Computed changes to a minibinder against dCTP deaminase

The target is dCTP deaminase from Chloroflexota, and the binder is a minibinder of 82 residues.

Target sequence: MILSDNDLRESLKSQHIKVDPLPDLNSQLGPASLDFRLGHELRVFDYGRRGYIDTREEVPEDLFRTINIQDNEPFVIQPGELVLANTFESLEIPPDLLARLDGRSSLGRLGIIVHGTAGLFHPGWRGKPTLELANLGRMAVALYPMMKICTFTFHKLTDSSSRPYGDTINPKYMNQKTPAPSKLWAEFSQENP

Starting binder sequence: NELVDEFLDRLLRGFSPRERAHYHRFLREVFFEAFRFYYPGADDPEDEEALREFMREFAEAFRKLEPEFLAFRAFFDEAAGQ

Backbone model:
Amino acid sequence: MILSDNDLRESLKSQHIKVDPLPDLNSQLGPASLDFRLGHELRVFDYGRRGYIDTREEVPEDLFRTINIQDNEPFVIQPGELVLANTFESLEIPPDLLARLDGRSSLGRLGIIVHGTAGLFHPGWRGKPTLELANLGRMAVALYPMMKICTFTFHKLTDSSSRPYGDTINPKYMNQKTPAPSKLWAEFSQENP
Amino acid sequence: NELVDEFLDRLLRGFSPRERAHYHRFLREVFFEAFRFYYPGADDPEDEEALREFMREFAEAFRKLEPEFLAFRAFFDEAAGQ
Repeated sequence: MILSDNDLRESLKSQHIKVDPLPDLNSQLGPASLDFRLGHELRVFDYGRRGYIDTREEVPEDLFRTINIQDNEPFVIQPGELVLANTFESLEIPPDLLARLDGRSSLGRLGIIVHGTAGLFHPGWRGKPTLELANLGRMAVALYPMMKICTFTFHKLTDSSSRPYGDTINPKYMNQKTPAPSKLWAEFSQENP
Repeated sequence: NELVDEFLDRLLRGFSPRERAHYHRFLREVFFEAFRFYYPGADDPEDEEALREFMREFAEAFRKLEPEFLAFRAFFDEAAGQ
């Protein structure tokens, strides 16, 4: 069951869904969705340090270059470029809801993929959603901080999850505040690689 | 559209089943949004030639980014879906 705009208004007012800063409902609330905005920090690959990524090893911090964009300064994403970003807002999902992230059609028309932490944000998840931004289009696209970048829909579970995110064995992306690099290496370490 | 869905499934063969289901949704959305934008006179059901032309272009762009997609999305899928 998807939450309506009235359900979202009530959930935000009661803090059942926690979004910080509180969304501007006049601009960010859709009929059954809530738009989130692009944050100011991005991480890009610094390909000059390596020619490849080893999925079995910890990703070195120096593989990425951090870019902080100012309010009136765009980040221009080139065709064939993929970067990490965060939403401006942080999100906390209660045990009885699941959230789904989708990109916006205005960016999709330009060939821009916007992908969240997994497209589905499980009950109990909290943090600033990490975005993967990729340009599969023909032209470079300017992105600005605070522009609407993605859309969340919220889905009510028939019963609260007995295993909220954070109570799982390996919650790699809990409490994200900055764009997170790959954590695939943690799986191999747990399996005694 | 079965033609596009089969095309995207082929593009994602290097991905795990969870990853394929996940990325298929995002790629499909972007594919049709960009197709309609770049081919404004084409109608998806009735203009198969334009669709196949765009499929080739889209595949070329995707293959250039595939190593990065594999590196990034696997972590996201597993962390959020586990």

Structures and outcomes alike are computed, not measured: the effect of each change is inferred by comparing how a structure prediction model scores the interface with and without it.

1. The first design makes the changes Leu65Val + Phe69Leu on helix 3 of the starting binder, and the pair is favored by the calculation. Val65 keeps all of Leu65's contacts, with the target's Gly80, Glu81, Leu82 and Leu136. Leu69 still meets the target's Leu82 but gives up Ala134. Nearby, binder residues Tyr38, Phe62 and Lys64 gain contacts with the target's Met139, Leu136 and Gly80. Smaller apolar side chains may let these neighbors settle closer, though the two changes are not separated. Both are carried into the new parent.

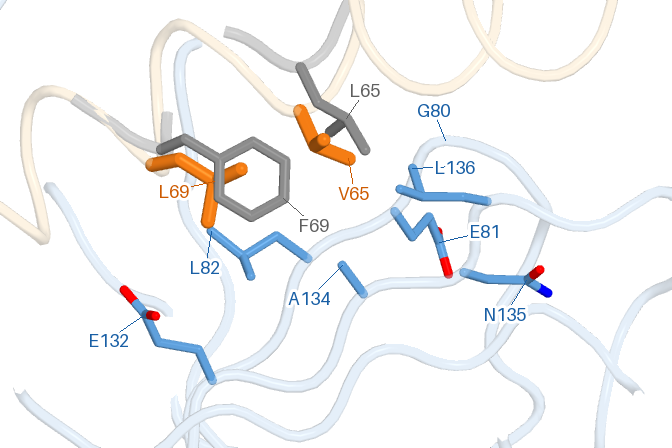
Leu65Val + Phe69Leu, with the old side chains in gray, the new ones in orange and the target's residues, among them Gly80, Glu81, Leu82 and Leu136, in blue. Only one of the repeated predictions is pictured each time, with dashes for its possible hydrogen bonds; the text counts only contacts that most of the models share.

2. The second design carries the single change Glu68Arg, on helix 3, and ranks worse than the parent. Arg68 keeps what Glu68 had: contact with the target's Phe45, Tyr47 and Leu82, and a hydrogen bond to Tyr47. Binder Val65 exchanges the target's Glu81 for Ala134. The side chain's charge is reversed, but the contacts themselves do not explain the loss. The parent is retained.

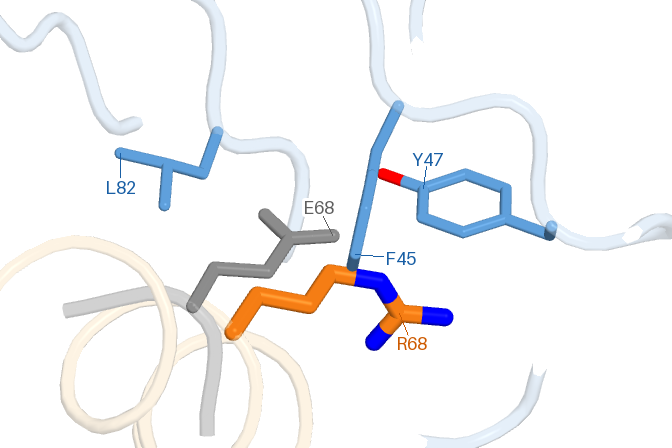
Glu68Arg beside the target's Phe45, Tyr47 and Leu82.

3. The third design combines Phe58Ser + Ala71Val, both on helix 3, and falls far behind in the prediction. In the parent, Phe58 lies against the target's Leu136, while Ala71 only grazes Ile53. With the changes, the model no longer places the binder reliably, so no new contacts can be read. Serine is small and polar, and probably cannot replace the apolar contact of phenylalanine, but Ala71Val is not excluded as a cause. The parent stands.

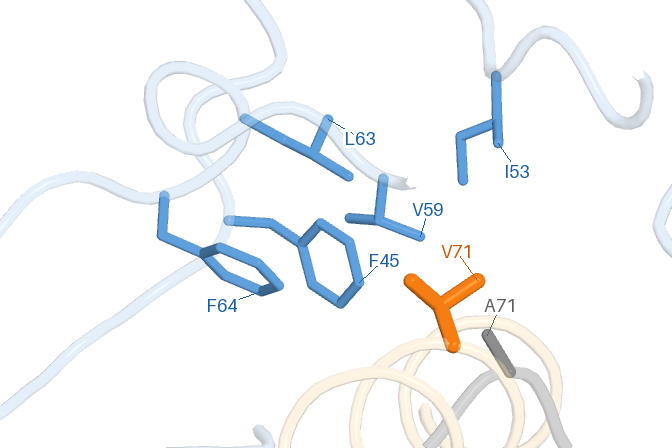
Ala71Val near the target's Phe45, Ile53, Val59 and Phe64.

4. The fourth design makes the changes Phe58Gly + Ala79Leu, and it too ranks far worse. Phe58 again loses its contact with the target's Leu136; Ala79, in the loop after helix 3, had no steady contact to lose. The predicted placement is again unreliable. Glycine has no side chain to offer Leu136, which is the likelier source of the loss, though Ala79Leu came with it. The parent is unchanged.

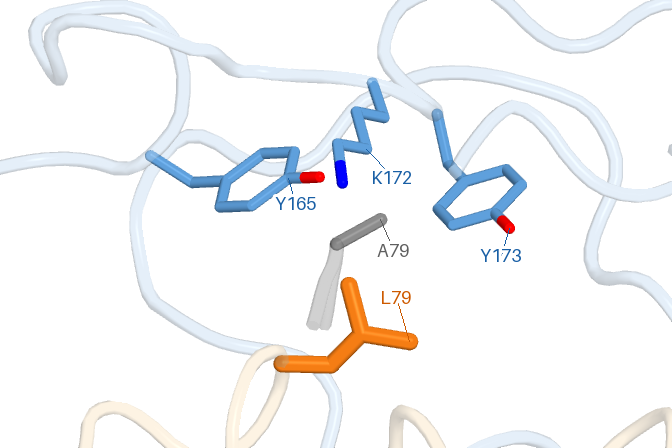
Ala79Leu, laid onto the parent's pose, near the target's Tyr165, Lys172 and Tyr173.

5. The fifth design combines Leu69Asp + Phe76Tyr + Ala80Ser and is strongly disfavored by the calculation. In the parent, Leu69 touches the target's Leu82, Phe76 touches Thr117 and Thr130, and Ala80 has no steady contact. The variant's pose cannot be trusted, so its contacts are unknown. A charged aspartate is a poor match for Leu82, which may contribute, but the three changes are not separated. None is kept.

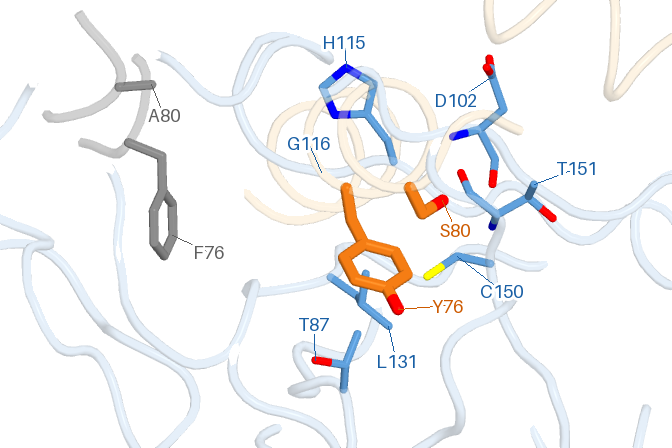
Phe76Tyr + Ala80Ser, laid onto the parent's pose, with target residues including His115, Gly116 and Leu131.

6. The sixth design carries Ala61Asn alone, on helix 3, and comes out ahead in the prediction. Ala61 touches only the target's Leu136. Asn61 keeps that contact, adds Pro79 and Gly80, and forms hydrogen bonds to the backbone of Gly80 and Gly137. The gain belongs to this one change, and plausibly reflects a polar side chain meeting exposed backbone groups. Asn61 joins the parent.

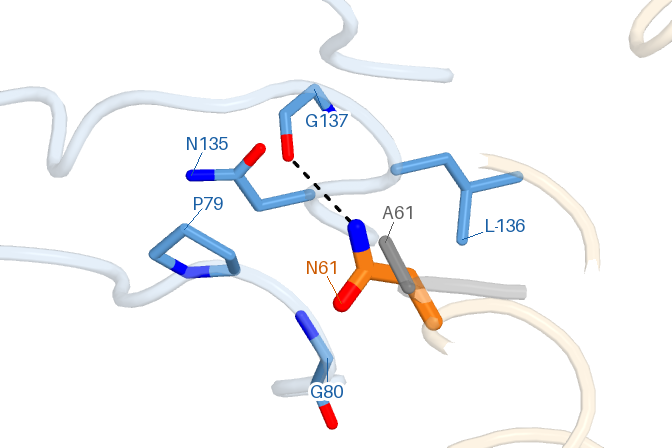
Ala61Asn beside the target's Pro79, Gly80, Leu136 and Gly137.

7. The seventh design combines Glu68Arg + Arg73Lys + Phe76Leu and is level with the parent. Arg68 keeps its contacts with the target's Phe45, Tyr47 and Leu82 but not the hydrogen bond to Tyr47. Arg73 had a salt bridge with the target's Glu132 and a hydrogen bond to the backbone of Thr117; Lys73 has no steady contact. Leu76 merely grazes Thr117, where Phe76 also met Thr130 and Tyr173. So many lost contacts would suggest a penalty, and they do not explain its absence. The parent remains.

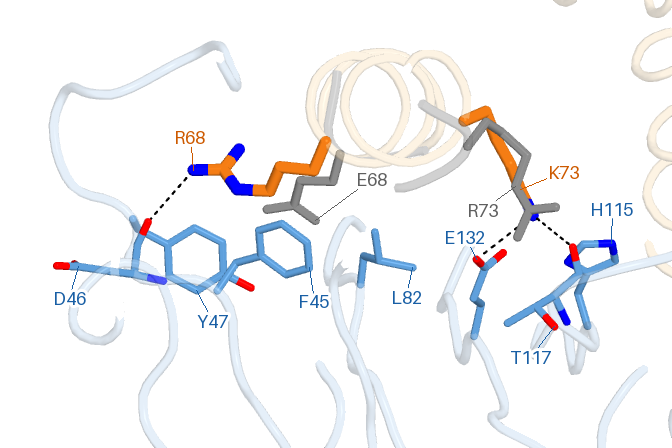
Glu68Arg + Arg73Lys near the target's Phe45, Tyr47, Leu82, Thr117 and Glu132.

8. The eighth design makes the changes Glu68Lys + Leu69Lys + Ala79Ile and ranks far worse. Lys68 loses the hydrogen bond to the target's Tyr47 and gains one to the backbone of Gly80. Lys69 still touches Leu82 and adds a salt bridge with Glu132. Residue 79 has no steady contact either way. The pose shifts, and binder Tyr23 and Phe76 lose the target's His115 and Tyr173. The new salt bridge evidently does not compensate, perhaps because a charged lysine suits Leu82 less well than leucine does. The parent is kept.

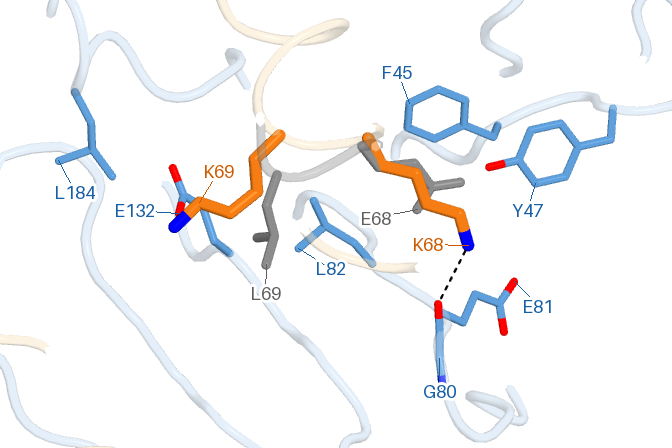
Glu68Lys + Leu69Lys beside the target's Phe45, Tyr47, Leu82 and Glu132.

9. The ninth design combines Ala71Ile + Ala79Glu and is favored by the calculation. Ala71 touches the target's Ile53; Ile71 reaches both Ile53 and Phe45. Glu79 only grazes His122, where Ala79 had no steady contact. The larger apolar side chain at 71 offers the plainer explanation, but the pair is not separated. Both changes enter the parent.

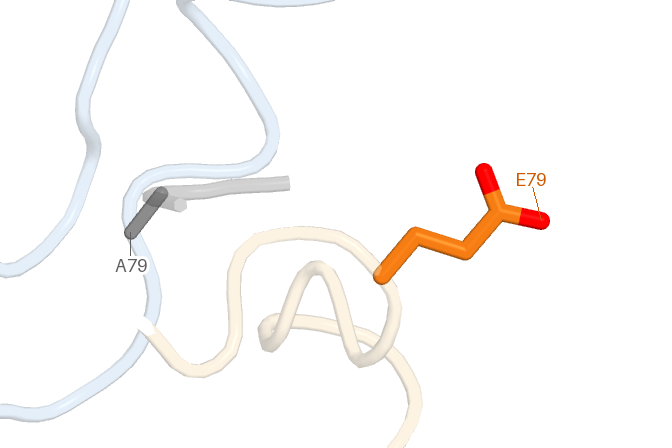
Ala79Glu, with the old binder laid onto the new pose; no target residue is close enough to be drawn.

10. The tenth design carries His22Arg + Phe75Arg, on helices 2 and 3, and matches the parent. His22 hydrogen-bonds to the target's His115 and touches Gly119; Arg22 keeps Gly119 and hydrogen-bonds to the backbone of Thr117 instead. Phe75 loses the target's Ile53, Val59 and Leu184, while Arg75 touches Phe64, forms a salt bridge with Glu61 and sits near the like-charged Arg43. The pose shifts as well. The new salt bridge may offset the lost apolar contacts. Neither change is adopted.

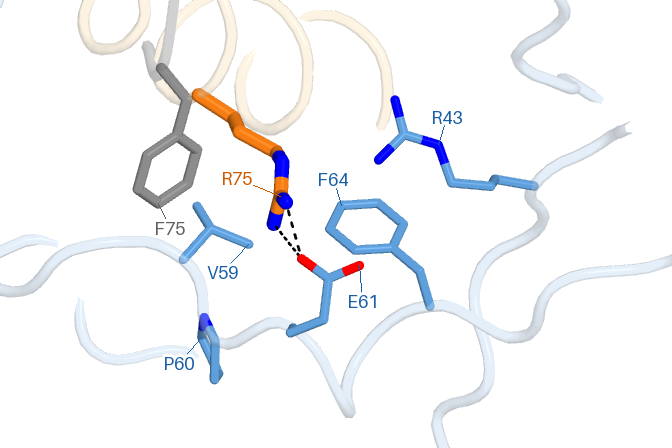
Phe75Arg, with the old binder laid onto the new pose, near the target's Arg43, Val59, Glu61 and Phe64.

11. The eleventh design combines Arg25Trp + Val65Tyr + Leu69Met and ranks far worse. Arg25, on helix 2, has a salt bridge with the target's Asp102, although Arg100 is also close; Trp25 has no steady contact. Tyr65 keeps Leu82 but trades Gly80 and Glu81 for Ala134 and Leu136, and Met69 barely reaches Leu82 and Glu132. The pose shifts, and binder Tyr23 loses its hydrogen bond to Glu132. Uncharged tryptophan cannot replace the salt bridge, a probable but unisolated cause. The parent stays.

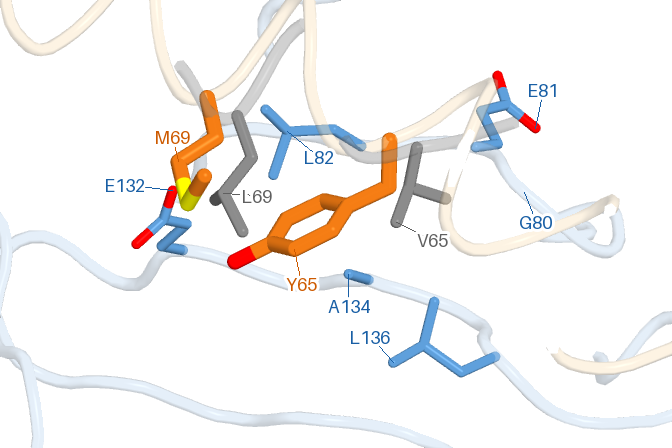
Val65Tyr + Leu69Met beside the target's Gly80, Leu82, Glu132, Ala134 and Leu136.

12. The twelfth design makes the changes Phe62Leu + Phe76His and is expected to reduce affinity greatly. Leu62 retains Phe62's contact with the target's Leu136. His76 loses Tyr173 and only skims Leu84 and Thr117. Binder Phe72 exchanges Glu132 for Phe64 and Leu82. Histidine is more polar than phenylalanine and may suit this site less, but the pair leaves the cause open. The parent is retained.

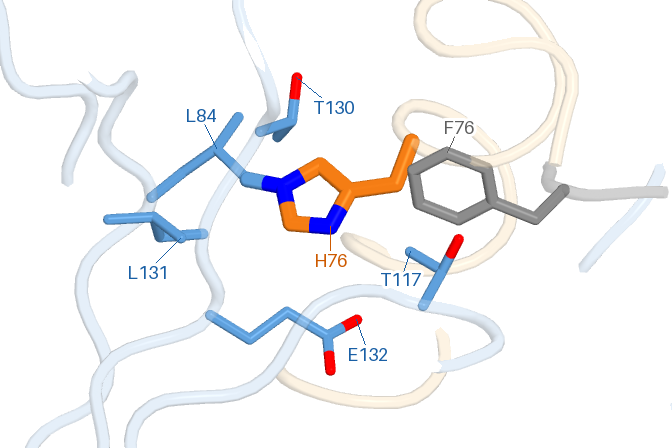
Phe76His, with the old binder laid onto the new pose, near the target's Leu84, Thr117 and Glu132.

13. The thirteenth design combines Phe26Asn + Asn61Asp and is strongly disfavored. Phe26, on helix 2, touches the target's Leu101, Val114 and His115; Asn26 touches Ile113 and hydrogen-bonds to the backbone of Val114. Asp61 keeps Pro79, Gly80 and Leu136 but loses the hydrogen bond to the backbone of Gly137. The pose shifts. Replacing a large apolar side chain with a polar one is a likely contributor, though not shown to be the only one. Neither change is kept.

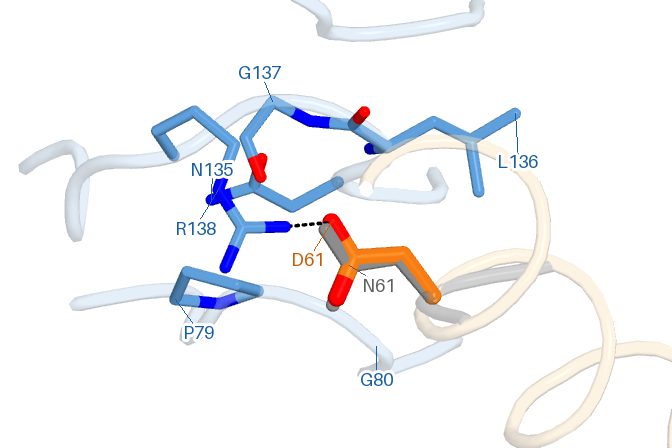
Asn61Asp beside the target's Pro79, Gly80, Leu136 and Gly137.

14. The fourteenth design carries Tyr23Arg + Phe72Leu + Gly81Asn and comes out ahead. Arg23 keeps Tyr23's contact with the target's His115 and replaces a hydrogen bond to Glu132 with a salt bridge. Leu72 keeps Leu84 and Glu132 and adds Phe45. Asn81 has no steady contact, where Gly81 grazed His122. The opposite charges of Arg23 and Glu132 may help, but no single change can be credited. All three enter the parent.

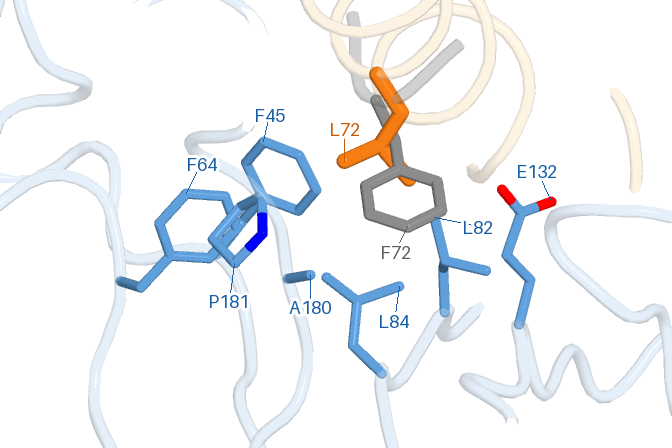
Phe72Leu near the target's Phe45, Phe64, Leu84 and Glu132.

15. The fifteenth design combines Arg23Tyr + Phe54Leu + Glu78Ala and ranks level with the parent. Tyr23 restores the hydrogen bond to the target's Glu132 and keeps His115. Residue 54 has no steady contact before or after. Ala78 grazes Thr55 and removes a glutamate from near the like-charged Glu187. Relief of that repulsion may balance the lost salt bridge. The parent does not change.

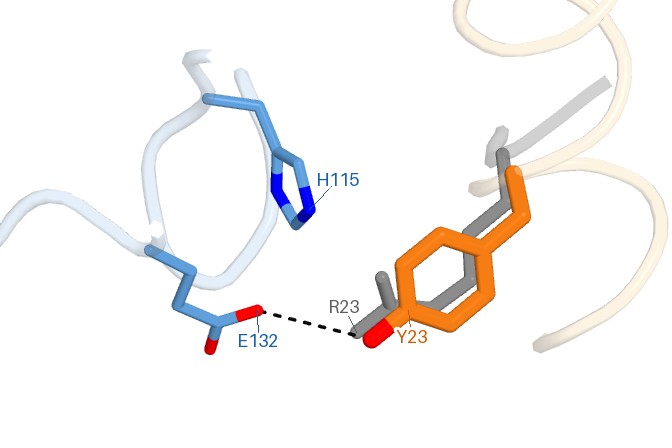
Arg23Tyr beside the target's His115 and Glu132.

16. The sixteenth design makes the changes Phe37Glu + Glu68Lys and is again indistinguishable from the parent. Phe37, on helix 2, touches the target's Arg109 and Leu110; Glu37 gives up Leu110 but gains a salt bridge with Arg109. Lys68 keeps Phe45 and Tyr47, adds Leu82 and loses the hydrogen bond to Tyr47. The gained charge pairing at 37 may offset the losses. The parent is retained.

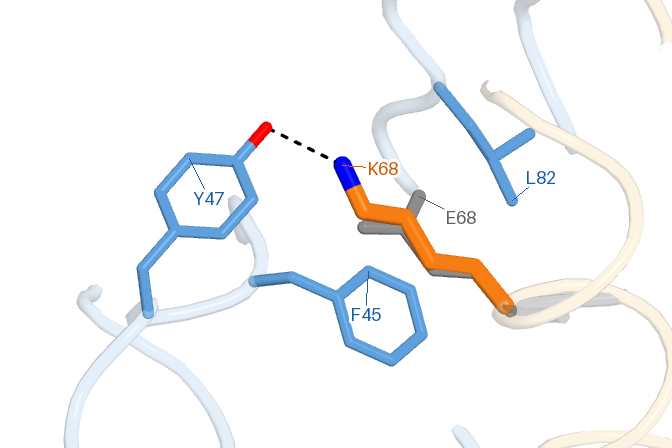
Glu68Lys beside the target's Phe45, Tyr47 and Leu82.

17. The seventeenth design combines Glu53Asp + Lys64Glu + Leu72Trp and ranks far worse. Glu53 has no steady contact, Lys64 touches the target's Gly80, and Leu72 touches Phe45, Leu84 and Glu132. The variant is not placed dependably, so its own contacts are unknown. Tryptophan may be too large for the space leucine fills, but the charge reversal at 64 is not ruled out. The parent stands.

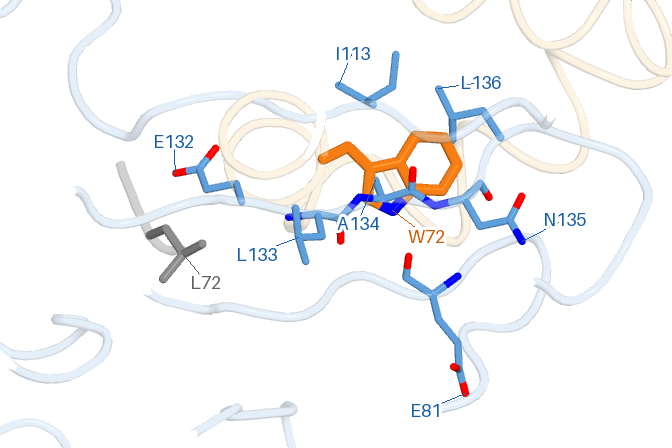
Leu72Trp, laid onto the parent's pose, with target residues including Ile113, Glu132 and Ala134.

The best design overall is therefore the fourteenth, which ranks far better than the start. It carries Leu65Val + Phe69Leu + Ala61Asn + Ala71Ile + Ala79Glu + Tyr23Arg + Phe72Leu + Gly81Asn.

Final binder sequence: NELVDEFLDRLLRGFSPRERAHRHRFLREVFFEAFRFYYPGADDPEDEEALREFMREFAENFRKVEPELLILRAFFDEEANQ

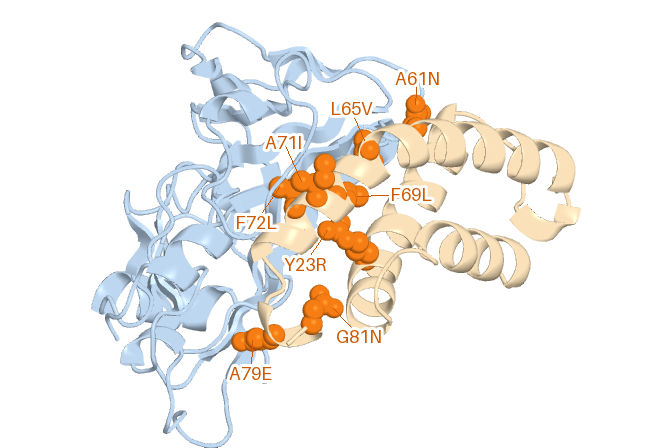
The whole final complex, with the target in pale blue, the binder in pale orange and the side chains that differ from the start as orange spheres.

Taken together, the predictions favor a binder that presents two helices to this target. On helix 3, the clearest lesson is asparagine at 61, which reaches the backbone of the target's Gly80 and Gly137. Phenylalanine at 58 appears important against Leu136, since both designs that replace it with a small residue fail badly, each with a second change. Modest apolar side chains are favored at 65, 69, 71 and 72, facing Leu82, Phe45 and Leu84; aspartate, lysine and methionine at 69 and tryptophan at 72 all occur in designs that rank far worse. At 76, leucine is tolerated in one combination, whereas tyrosine and histidine appear only in poor ones. Glutamate at 68 is preferred to arginine when changed alone, yet combinations with arginine or lysine can rank level.

On helix 2, the predictions support apolar phenylalanine at 26 and arginine at 25, opposite Asp102, though neither is tested alone. Position 23 accepts arginine or tyrosine beside Glu132, and 37 accepts phenylalanine or glutamate beside Arg109. Leu27, Val30, Glu33 and Tyr38 also make modelled contacts but are never varied, so their importance remains open. What to avoid, on this evidence, is charge against Leu82, loss of the aromatic ring at 58, and excess bulk at 72, the last being the least certain.